# Designing a nanobody against a Vibrio ATPase

Target, an ATPase from Vibrio: MNHRLIDINKAYNGVLMASFAELCQTTRSQNDYIEISREYHTVLLSELPQIDSNNDDAARRFIALVDEFYERNVCLIISAAVPLNELYVGERLSFEFQRCESRLTEMQSQDYLSREHLA

Starting nanobody, numbered sequentially rather than by an antibody scheme: EVQLVESGGGLVQTGGSLRLSCTASGSTSDRLFRGWYRQVPGTQYELVAGIIRGSRTLYEDSVKGRFTISRDNAKNTLYLQMNSLKPEDTGMYYCAGQAGIFVEPSWGQGTQVTVSS

Here is the predicted structure of the unmutated complex.
Amino acid sequence: MNHRLIDINKAYNGVLMASFAELCQTTRSQNDYIEISREYHTVLLSELPQIDSNNDDAARRFIALVDEFYERNVCLIISAAVPLNELYVGERLSFEFQRCESRLTEMQSQDYLSREHLA
Amino acid sequence: EVQLVESGGGLVQTGGSLRLSCTASGSTSDRLFRGWYRQVPGTQYELVAGIIRGSRTLYEDSVKGRFTISRDNAKNTLYLQMNSLKPEDTGMYYCAGQAGIFVEPSWGQGTQVTVSS
């Protein structure tokens, strides 16, 4: 795993601040998101663009990121260009992205936000 | 629309203290994230301190122990108590808040903090 190649903007005692480009538009695997989800209880993700069919690789990575964060009760805070229901406008990942949207919606709930982080 | 207004900046000598306030036009008690950022012109914004869902606080390493973030939900106000100020703390300080994970952040217009030697 090439942890040293992760371009992280800022990290603070269990909080990671990083852009979408750094987390999802670089060469990363699900193992990278597992490691991030164990180390950080909160992630502030910036500059999430609307994702079209030209960016399905980034969409797959985002789906993997959300899956791993959801499993460990990571608090994910996103600055996005569009609302959640307009985030993915491609075709190939529409079913996968519906599940991702459902998880993101749950991750906003008070019940989810009150859970302990599972490192 | 929630509007954020910062106040409390000014000129202070090294070692002095300031308290910044950020008052919101609407309730912010359930906000997912509220925080203070700073910028020296020509540089990137830096997160100085934050409160996540009103229970967890975070601080940039260089201000930890000197700055304290707090809130008064009844007044819809976020505070940054800045003690033992140094010239490198000089910058424009902005408060920002995000009510949910897909809500555009609200930003204030900023308040200038200048620390003289």

All structures and effects on binding here are a model's predictions, plausible perhaps, but never measured.

## F33Q/I101T

Problem: What happens when the binder's F33 in CDR1 and I101 in CDR3 both become polar?

Solution: F33Q/I101T scores below the parent sequence, which is kept. In the parent, F33 rests against target L44 and I77, and I101 against target L76, L104 and Q108. The mutant cannot be placed reliably on the target. Polar groups may suit these largely hydrophobic surfaces poorly, but either replacement could be responsible.

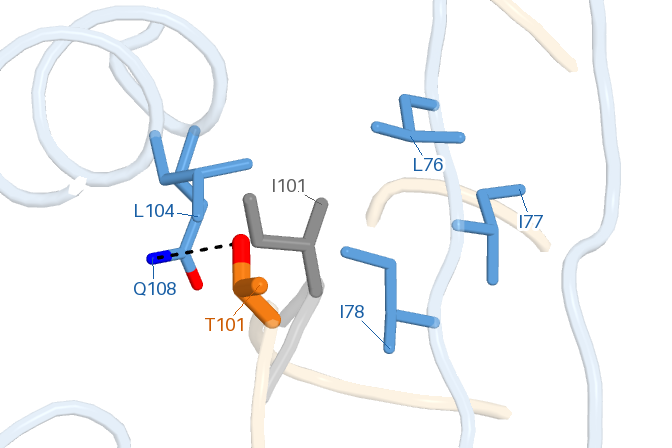
I101T, with the old side chain gray, the new one orange, and target L76, I77, I78, L104 and Q108 blue. These views use one predicted model apiece and draw its polar contacts as dashes; the text counts only contacts that most of the models share.

## I52T/Q98I

Problem: How does the binder fare with threonine at 52 in CDR2 and isoleucine at 98 in CDR3?

Solution: I52T/Q98I is a predicted loss and is dropped. The parent's I52 lies against target T42, while its Q98 hydrogen-bonds to the backbone of target I78. An isoleucine side chain cannot form that bond, and threonine offers less nonpolar surface at 52. Either could matter, and the mutant's position is too uncertain to show new contacts.

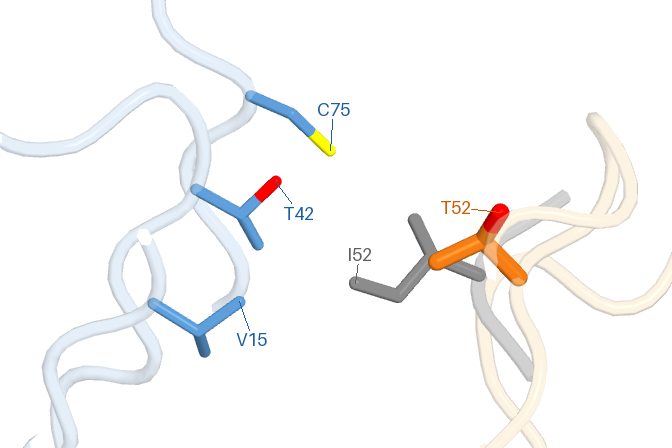
I52T laid onto the parent's pose, near target V15, T42 and C75.

## F33D/P105D

Problem: What do aspartates do at binder positions 33 in CDR1 and 105 in CDR3?

Solution: F33D/P105D is expected to be a weaker binder, so the parent sequence stays. No dependable complex emerges. The parent's P105 only grazes target S79, whereas its F33 covers target L44 and I77. Burying a charge against those hydrocarbon side chains is probably costly, though losing proline may also loosen CDR3.

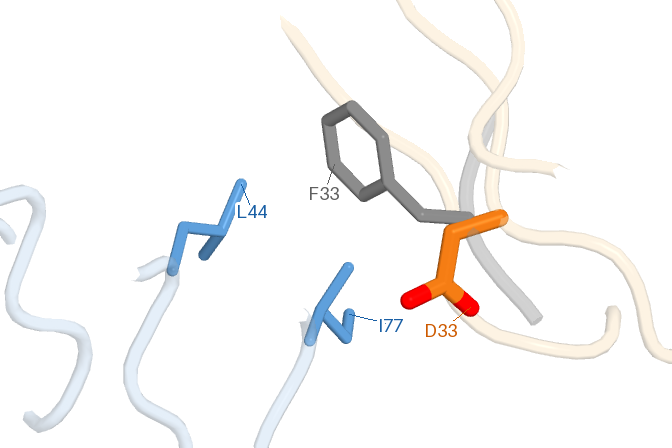
F33D superimposed on the parent's pose, beside target L44 and I77.

## L32K/F33Y

Problem: How does CDR1 respond to lysine at 32 and tyrosine at 33?

Solution: L32K/F33Y is predicted to bind more weakly and is set aside. The parent's L32 meets target I77 and L113, beside the patch that F33 covers. Lysine brings a charge to this greasy area, and tyrosine adds a hydroxyl to the ring. Either might interfere, but the mutant's binding mode is unresolved.

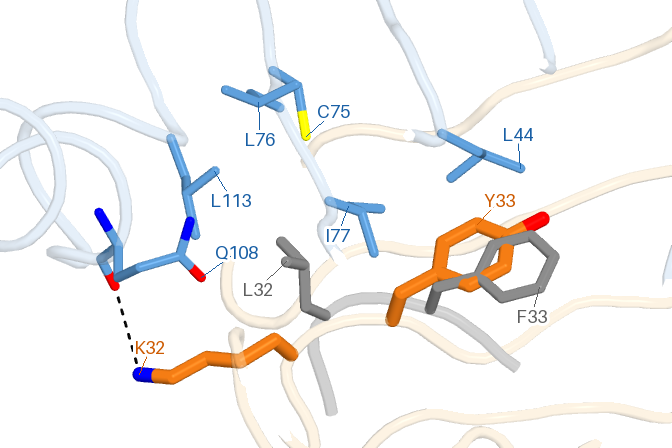
L32K/F33Y with target residues including L44, I77 and L113.

## R53K/I101A

Problem: What follows from lysine at 53 in CDR2 together with alanine at 101 in CDR3?

Solution: R53K/I101A scores about level with the parent sequence, which is retained. Binder R53 leans on target L113, while K53 only brushes L113 and Q110. Binder A101 keeps target Q108 but loses L76 and L104, and binder E104 gains a hydrogen bond to target S79. A bulky side chain at 101 seems dispensable, although gains and losses may be cancelling.

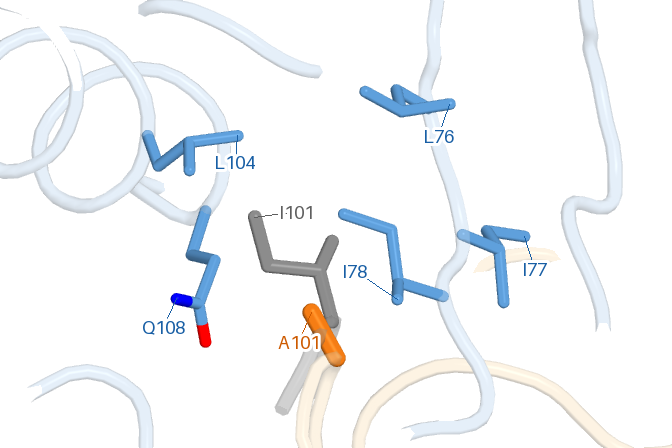
I101A among target L76, I77, I78, L104 and Q108.

## G100D/I101V

Problem: What is the effect of aspartate at 100 and valine at 101, neighbours in CDR3?

Solution: G100D/I101V scores below the parent sequence and is discarded. The parent's G100 makes slight contact with target Q108, which I101 also touches, and the mutant has no trustworthy placement. Glycine allows tight approaches and backbone angles that aspartate may not, but this pair does not separate the two effects.

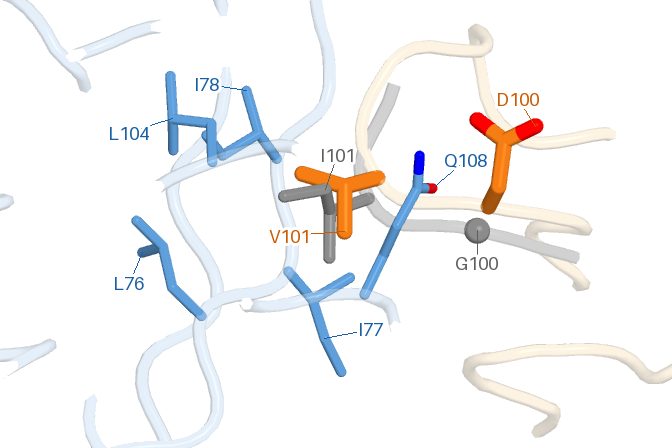
G100D/I101V near target L76, I77, I78, L104 and Q108.

## L32Q

Problem: What does glutamine alone do at position 32 of CDR1?

Solution: L32Q brings a predicted loss, so leucine stays. Binder L32 nestles against target I77 and L113, and without it the complex becomes uncertain. Glutamine is similar in size but ends in a polar amide, which suggests that this site needs hydrophobic character. The L32K/F33Y result fits that reading.

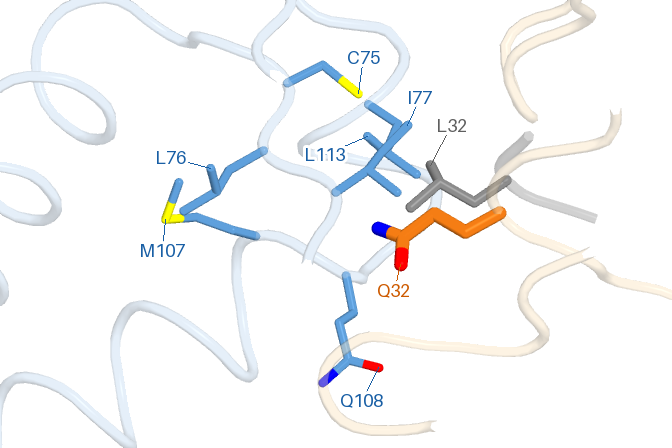
L32Q with target residues including C75, I77 and L113.

## F33R

Problem: How does arginine compare with phenylalanine at position 33 of CDR1?

Solution: F33R is predicted to bind more weakly and is not kept. The ring that covers target L44 and I77 is gone, and no reliable arrangement takes its place. Arginine is large too, but its flexible, charged side chain is probably a poor partner for this nonpolar patch.

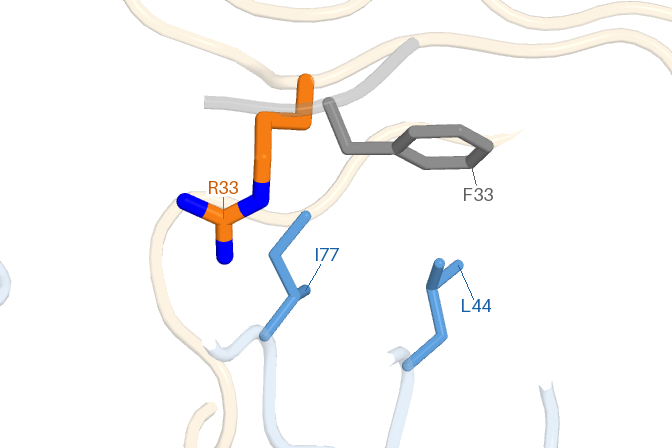
F33R overlaid on the parent's pose, with target L44 and I77.

## Y59L

Problem: What happens when leucine replaces the aromatic Y59 in CDR2?

Solution: Y59L leaves predicted binding essentially unchanged, and the parent sequence stands. Binder Y59 only skims target Y12, and L59 has no consistent target contact. A position so peripheral presumably has little to lose.

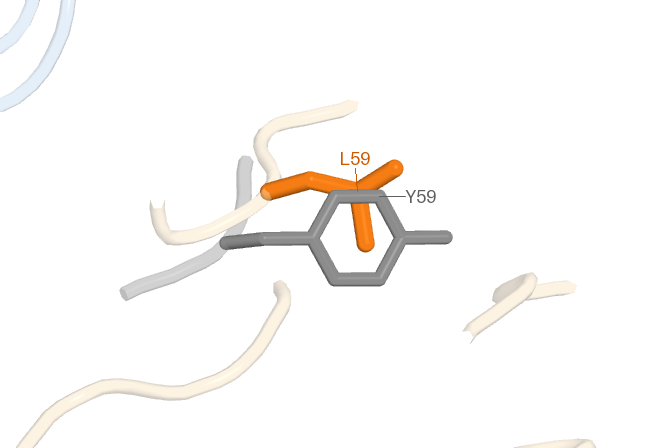
Y59L, with no target residue near enough to be drawn.

## R56T

Problem: What comes of trading the long, charged R56 in CDR2 for threonine?

Solution: R56T scores on a par with the parent sequence and is not adopted. Binder R56 lies against target H41 and hydrogen-bonds to it, whereas T56 just reaches target N13 and H41. Meanwhile, binder Y37 gains contact with target L5. The hydrogen bond may be worth little, or the new contact may compensate.

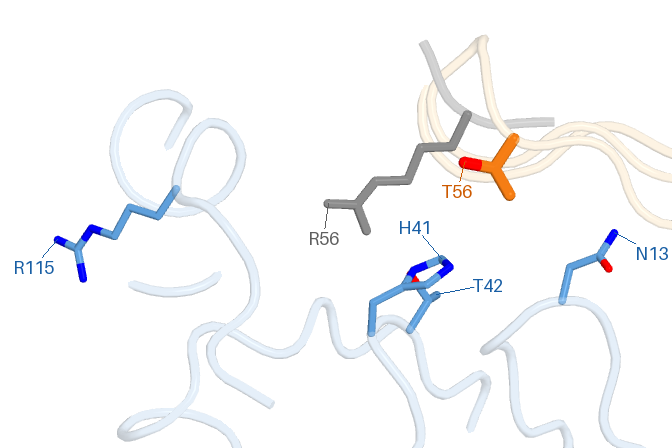
R56T beside target N13, H41, T42 and R115.

## F33G/F102R

Problem: What if the binder's F33 in CDR1 becomes glycine and its F102 in CDR3 becomes arginine?

Solution: F33G/F102R is expected to be a weaker binder and is rejected. The parent's F102 sits among target L48, I78, A80, L84, L87 and L104, a hydrophobic setting likely to disfavor a charge. Glycine also removes the ring facing target L44 and I77. With both replacements present and no credible complex, neither can be singled out.

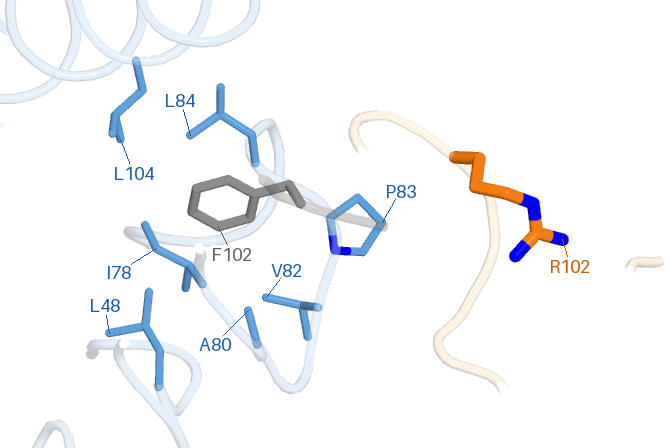
F102R laid onto the parent's pose, amid target residues including L48, I78, A80, L84 and L104.

## F33I

Problem: How does another hydrophobic residue, isoleucine, perform at position 33 of CDR1?

Solution: F33I scores below the parent sequence, so phenylalanine remains. Isoleucine is chemically compatible with target L44 and I77, yet the mutant cannot be positioned with any certainty. Hydrophobicity alone appears insufficient, and the reach or flat shape of the ring probably matters too.

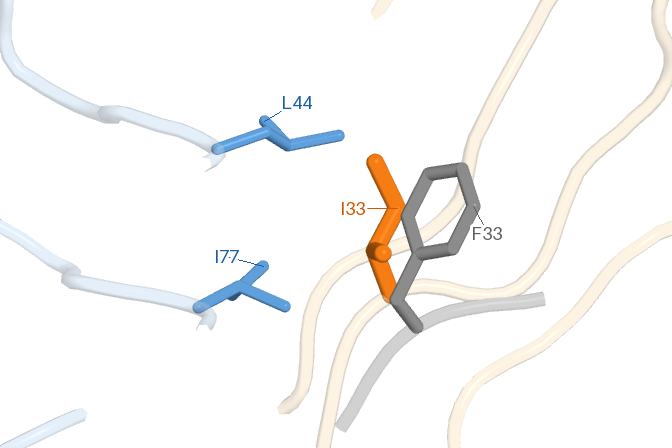
F33I next to target L44 and I77.

## Q98R

Problem: What does arginine do in place of Q98 in CDR3?

Solution: Q98R is a predicted loss, and glutamine is kept. Binder Q98 hydrogen-bonds to the backbone of target I78, while the mutant's contacts cannot be established. Arginine can donate hydrogen bonds too, but it is longer and charged, so it may not fit where the neutral amide does.

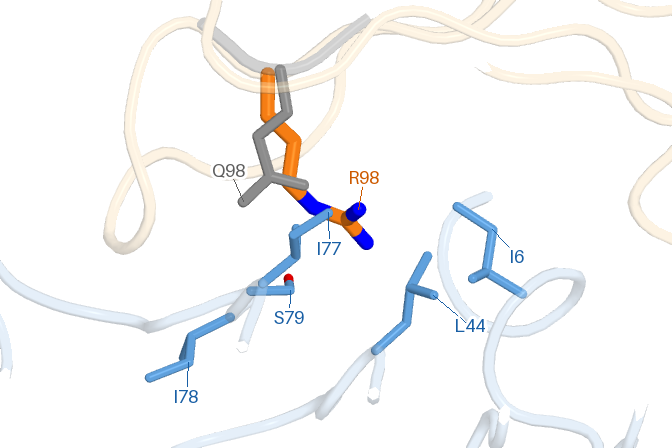
Q98R with target I6, L44, I77, I78 and S79.

## G54R/I101V

Problem: How does arginine at 54 in CDR2 combine with valine at 101 in CDR3?

Solution: G54R/I101V is predicted to bind more tightly and becomes the parent sequence. Binder position 54 has no lasting target contact before or after. V101 keeps target Q108, gives up L76 and L104, and forms a main-chain hydrogen bond with the backbone of target I78.

Elsewhere, binder Y45 meets target L5, binder E104 hydrogen-bonds to target S79, and binder F102 loses target L104. The shorter valine may let the backbones approach, but its contribution is not isolated from that of G54R. Since I101V also appears in G100D/I101V, aspartate now looks the likelier cause of that loss.

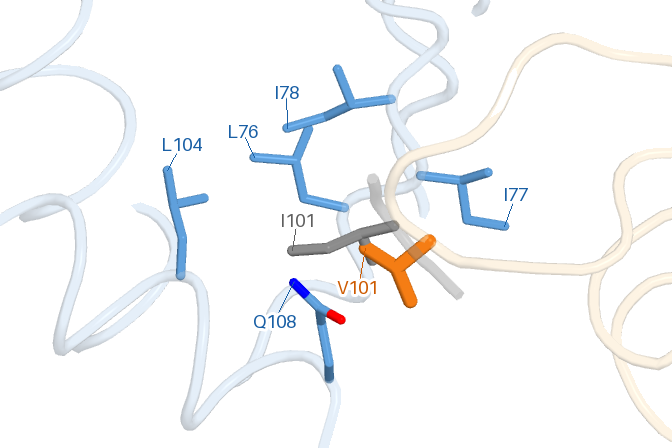
I101V alongside target L76, I77, I78, L104 and Q108.

## F102V

Problem: What happens when F102 in CDR3 shrinks to valine?

Solution: F102V gives a large predicted gain and is carried forward. The parent's F102 contacts target L48, I78, A80, P83 and L84. With valine the binder shifts, and the backbone of V102 hydrogen-bonds to the backbones of target I78 and A80. Binder G100 takes over V101's backbone bond to target I78, V101 now rests against that residue, and binder V103 meets target V82. The recently gained contacts of binder Y45 and E104 disappear.

Valine is beta-branched and favors an extended backbone. It plausibly lets CDR3 pair with the target's strand, an arrangement the bulky ring may hinder despite its hydrophobic contacts.

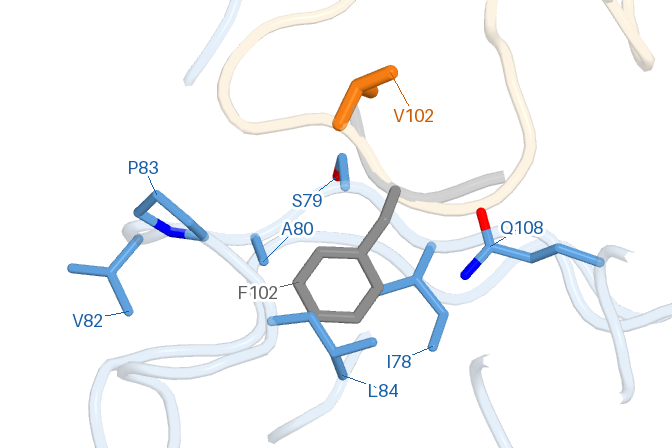
F102V with target residues including I78, S79, A80, V82 and L84.

## Q98I

Problem: How does the current parent sequence respond to isoleucine alone at 98 in CDR3?

Solution: Q98I scores far below the parent sequence, which stays. Both side chains touch target I77, but only glutamine hydrogen-bonds to the backbone of target I78. The backbone bonds from binder G100 to target I78 and from binder V102 to target A80 also vanish. New nonpolar contacts, binder F33 with target I77 and binder V102 with target L84 and L87, do not make up the difference. Q98 probably helps align the loop along the strand.

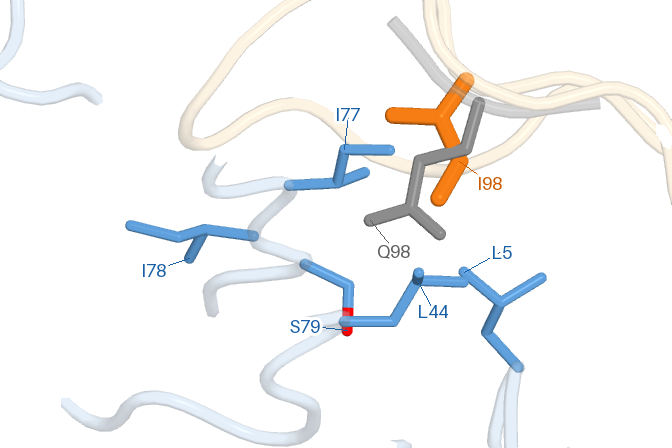
Q98I near target L5, L44, I77, I78 and S79.

## L58F

Problem: What does an aromatic ring do in place of L58 in CDR2?

Solution: L58F is expected to be a stronger binder and is kept. Both residues lie against target Y12 and V15, but the broader ring may cover them better. Binder L32 gains target C75, binder F33 gains target I77, and binder E46 forms a salt bridge with target K10. Binder Y37 and I52 lose target I8 and V15, respectively. Some of the benefit may therefore come from adjustments across the interface.

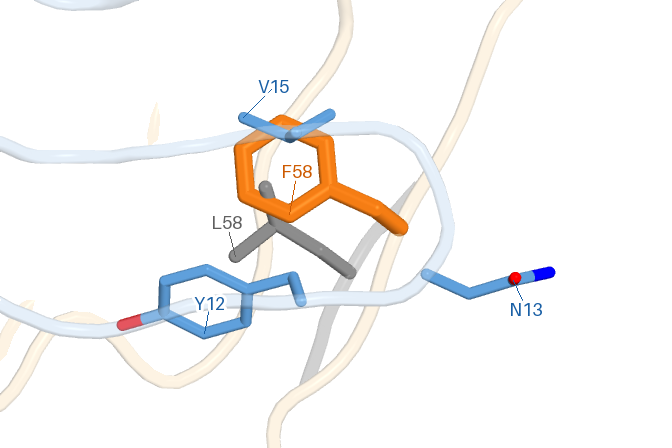
L58F beside target Y12, N13 and V15.

## G54R/L58F/I101V/F102V

The best design overall carries these four replacements. It scores far above the starting nanobody, and its interface is predicted with confidence.

Final sequence: EVQLVESGGGLVQTGGSLRLSCTASGSTSDRLFRGWYRQVPGTQYELVAGIIRRSRTFYEDSVKGRFTISRDNAKNTLYLQMNSLKPEDTGMYYCAGQAGVVVEPSWGQGTQVTVSS

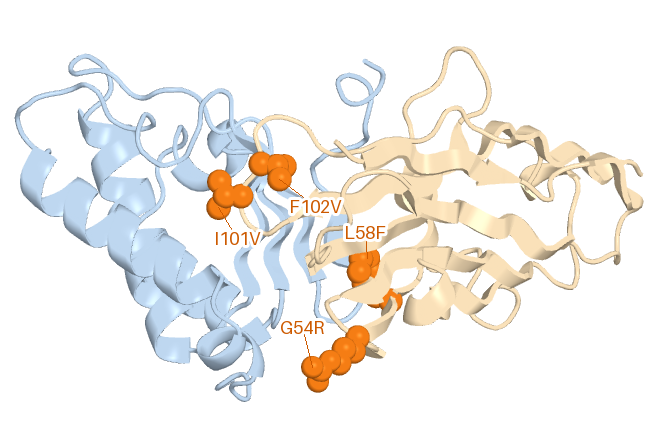
The whole final complex, with the target pale blue, the binder pale orange, and the side chains that differ from the start as orange spheres.

## What this target wants from a binder

The predictions favor a CDR3 that pairs backbone to backbone with the target strand from I78 to A80. On the binder, that means glutamine at 98 for its hydrogen bond, probably glycine at 100, and compact valines at 101 and 102. The evidence for valine is clearest at 102, since the gain with V101 comes together with R54.

They also favor hydrophobic binder side chains around that pairing: leucine at 32 against target C75, I77 and L113, phenylalanine at 33 against target L44 and I77, and phenylalanine at 58 against target Y12 and V15. In the final model, the binder's framework adds contacts from Q44, Y45 and W107 to the target's N-terminal loop, and salt bridges from E46 and E60 to target K10, though no mutant tests these. Binder positions 53, 56 and 59 appear more tolerant.

The predictions argue against polar or charged residues at binder position 32, any of the tested substitutes for F33, loss of the Q98 amide, and a return to phenylalanine at 102. Charges at 100, 102 and 105 are also suspect, but each appears only alongside another replacement.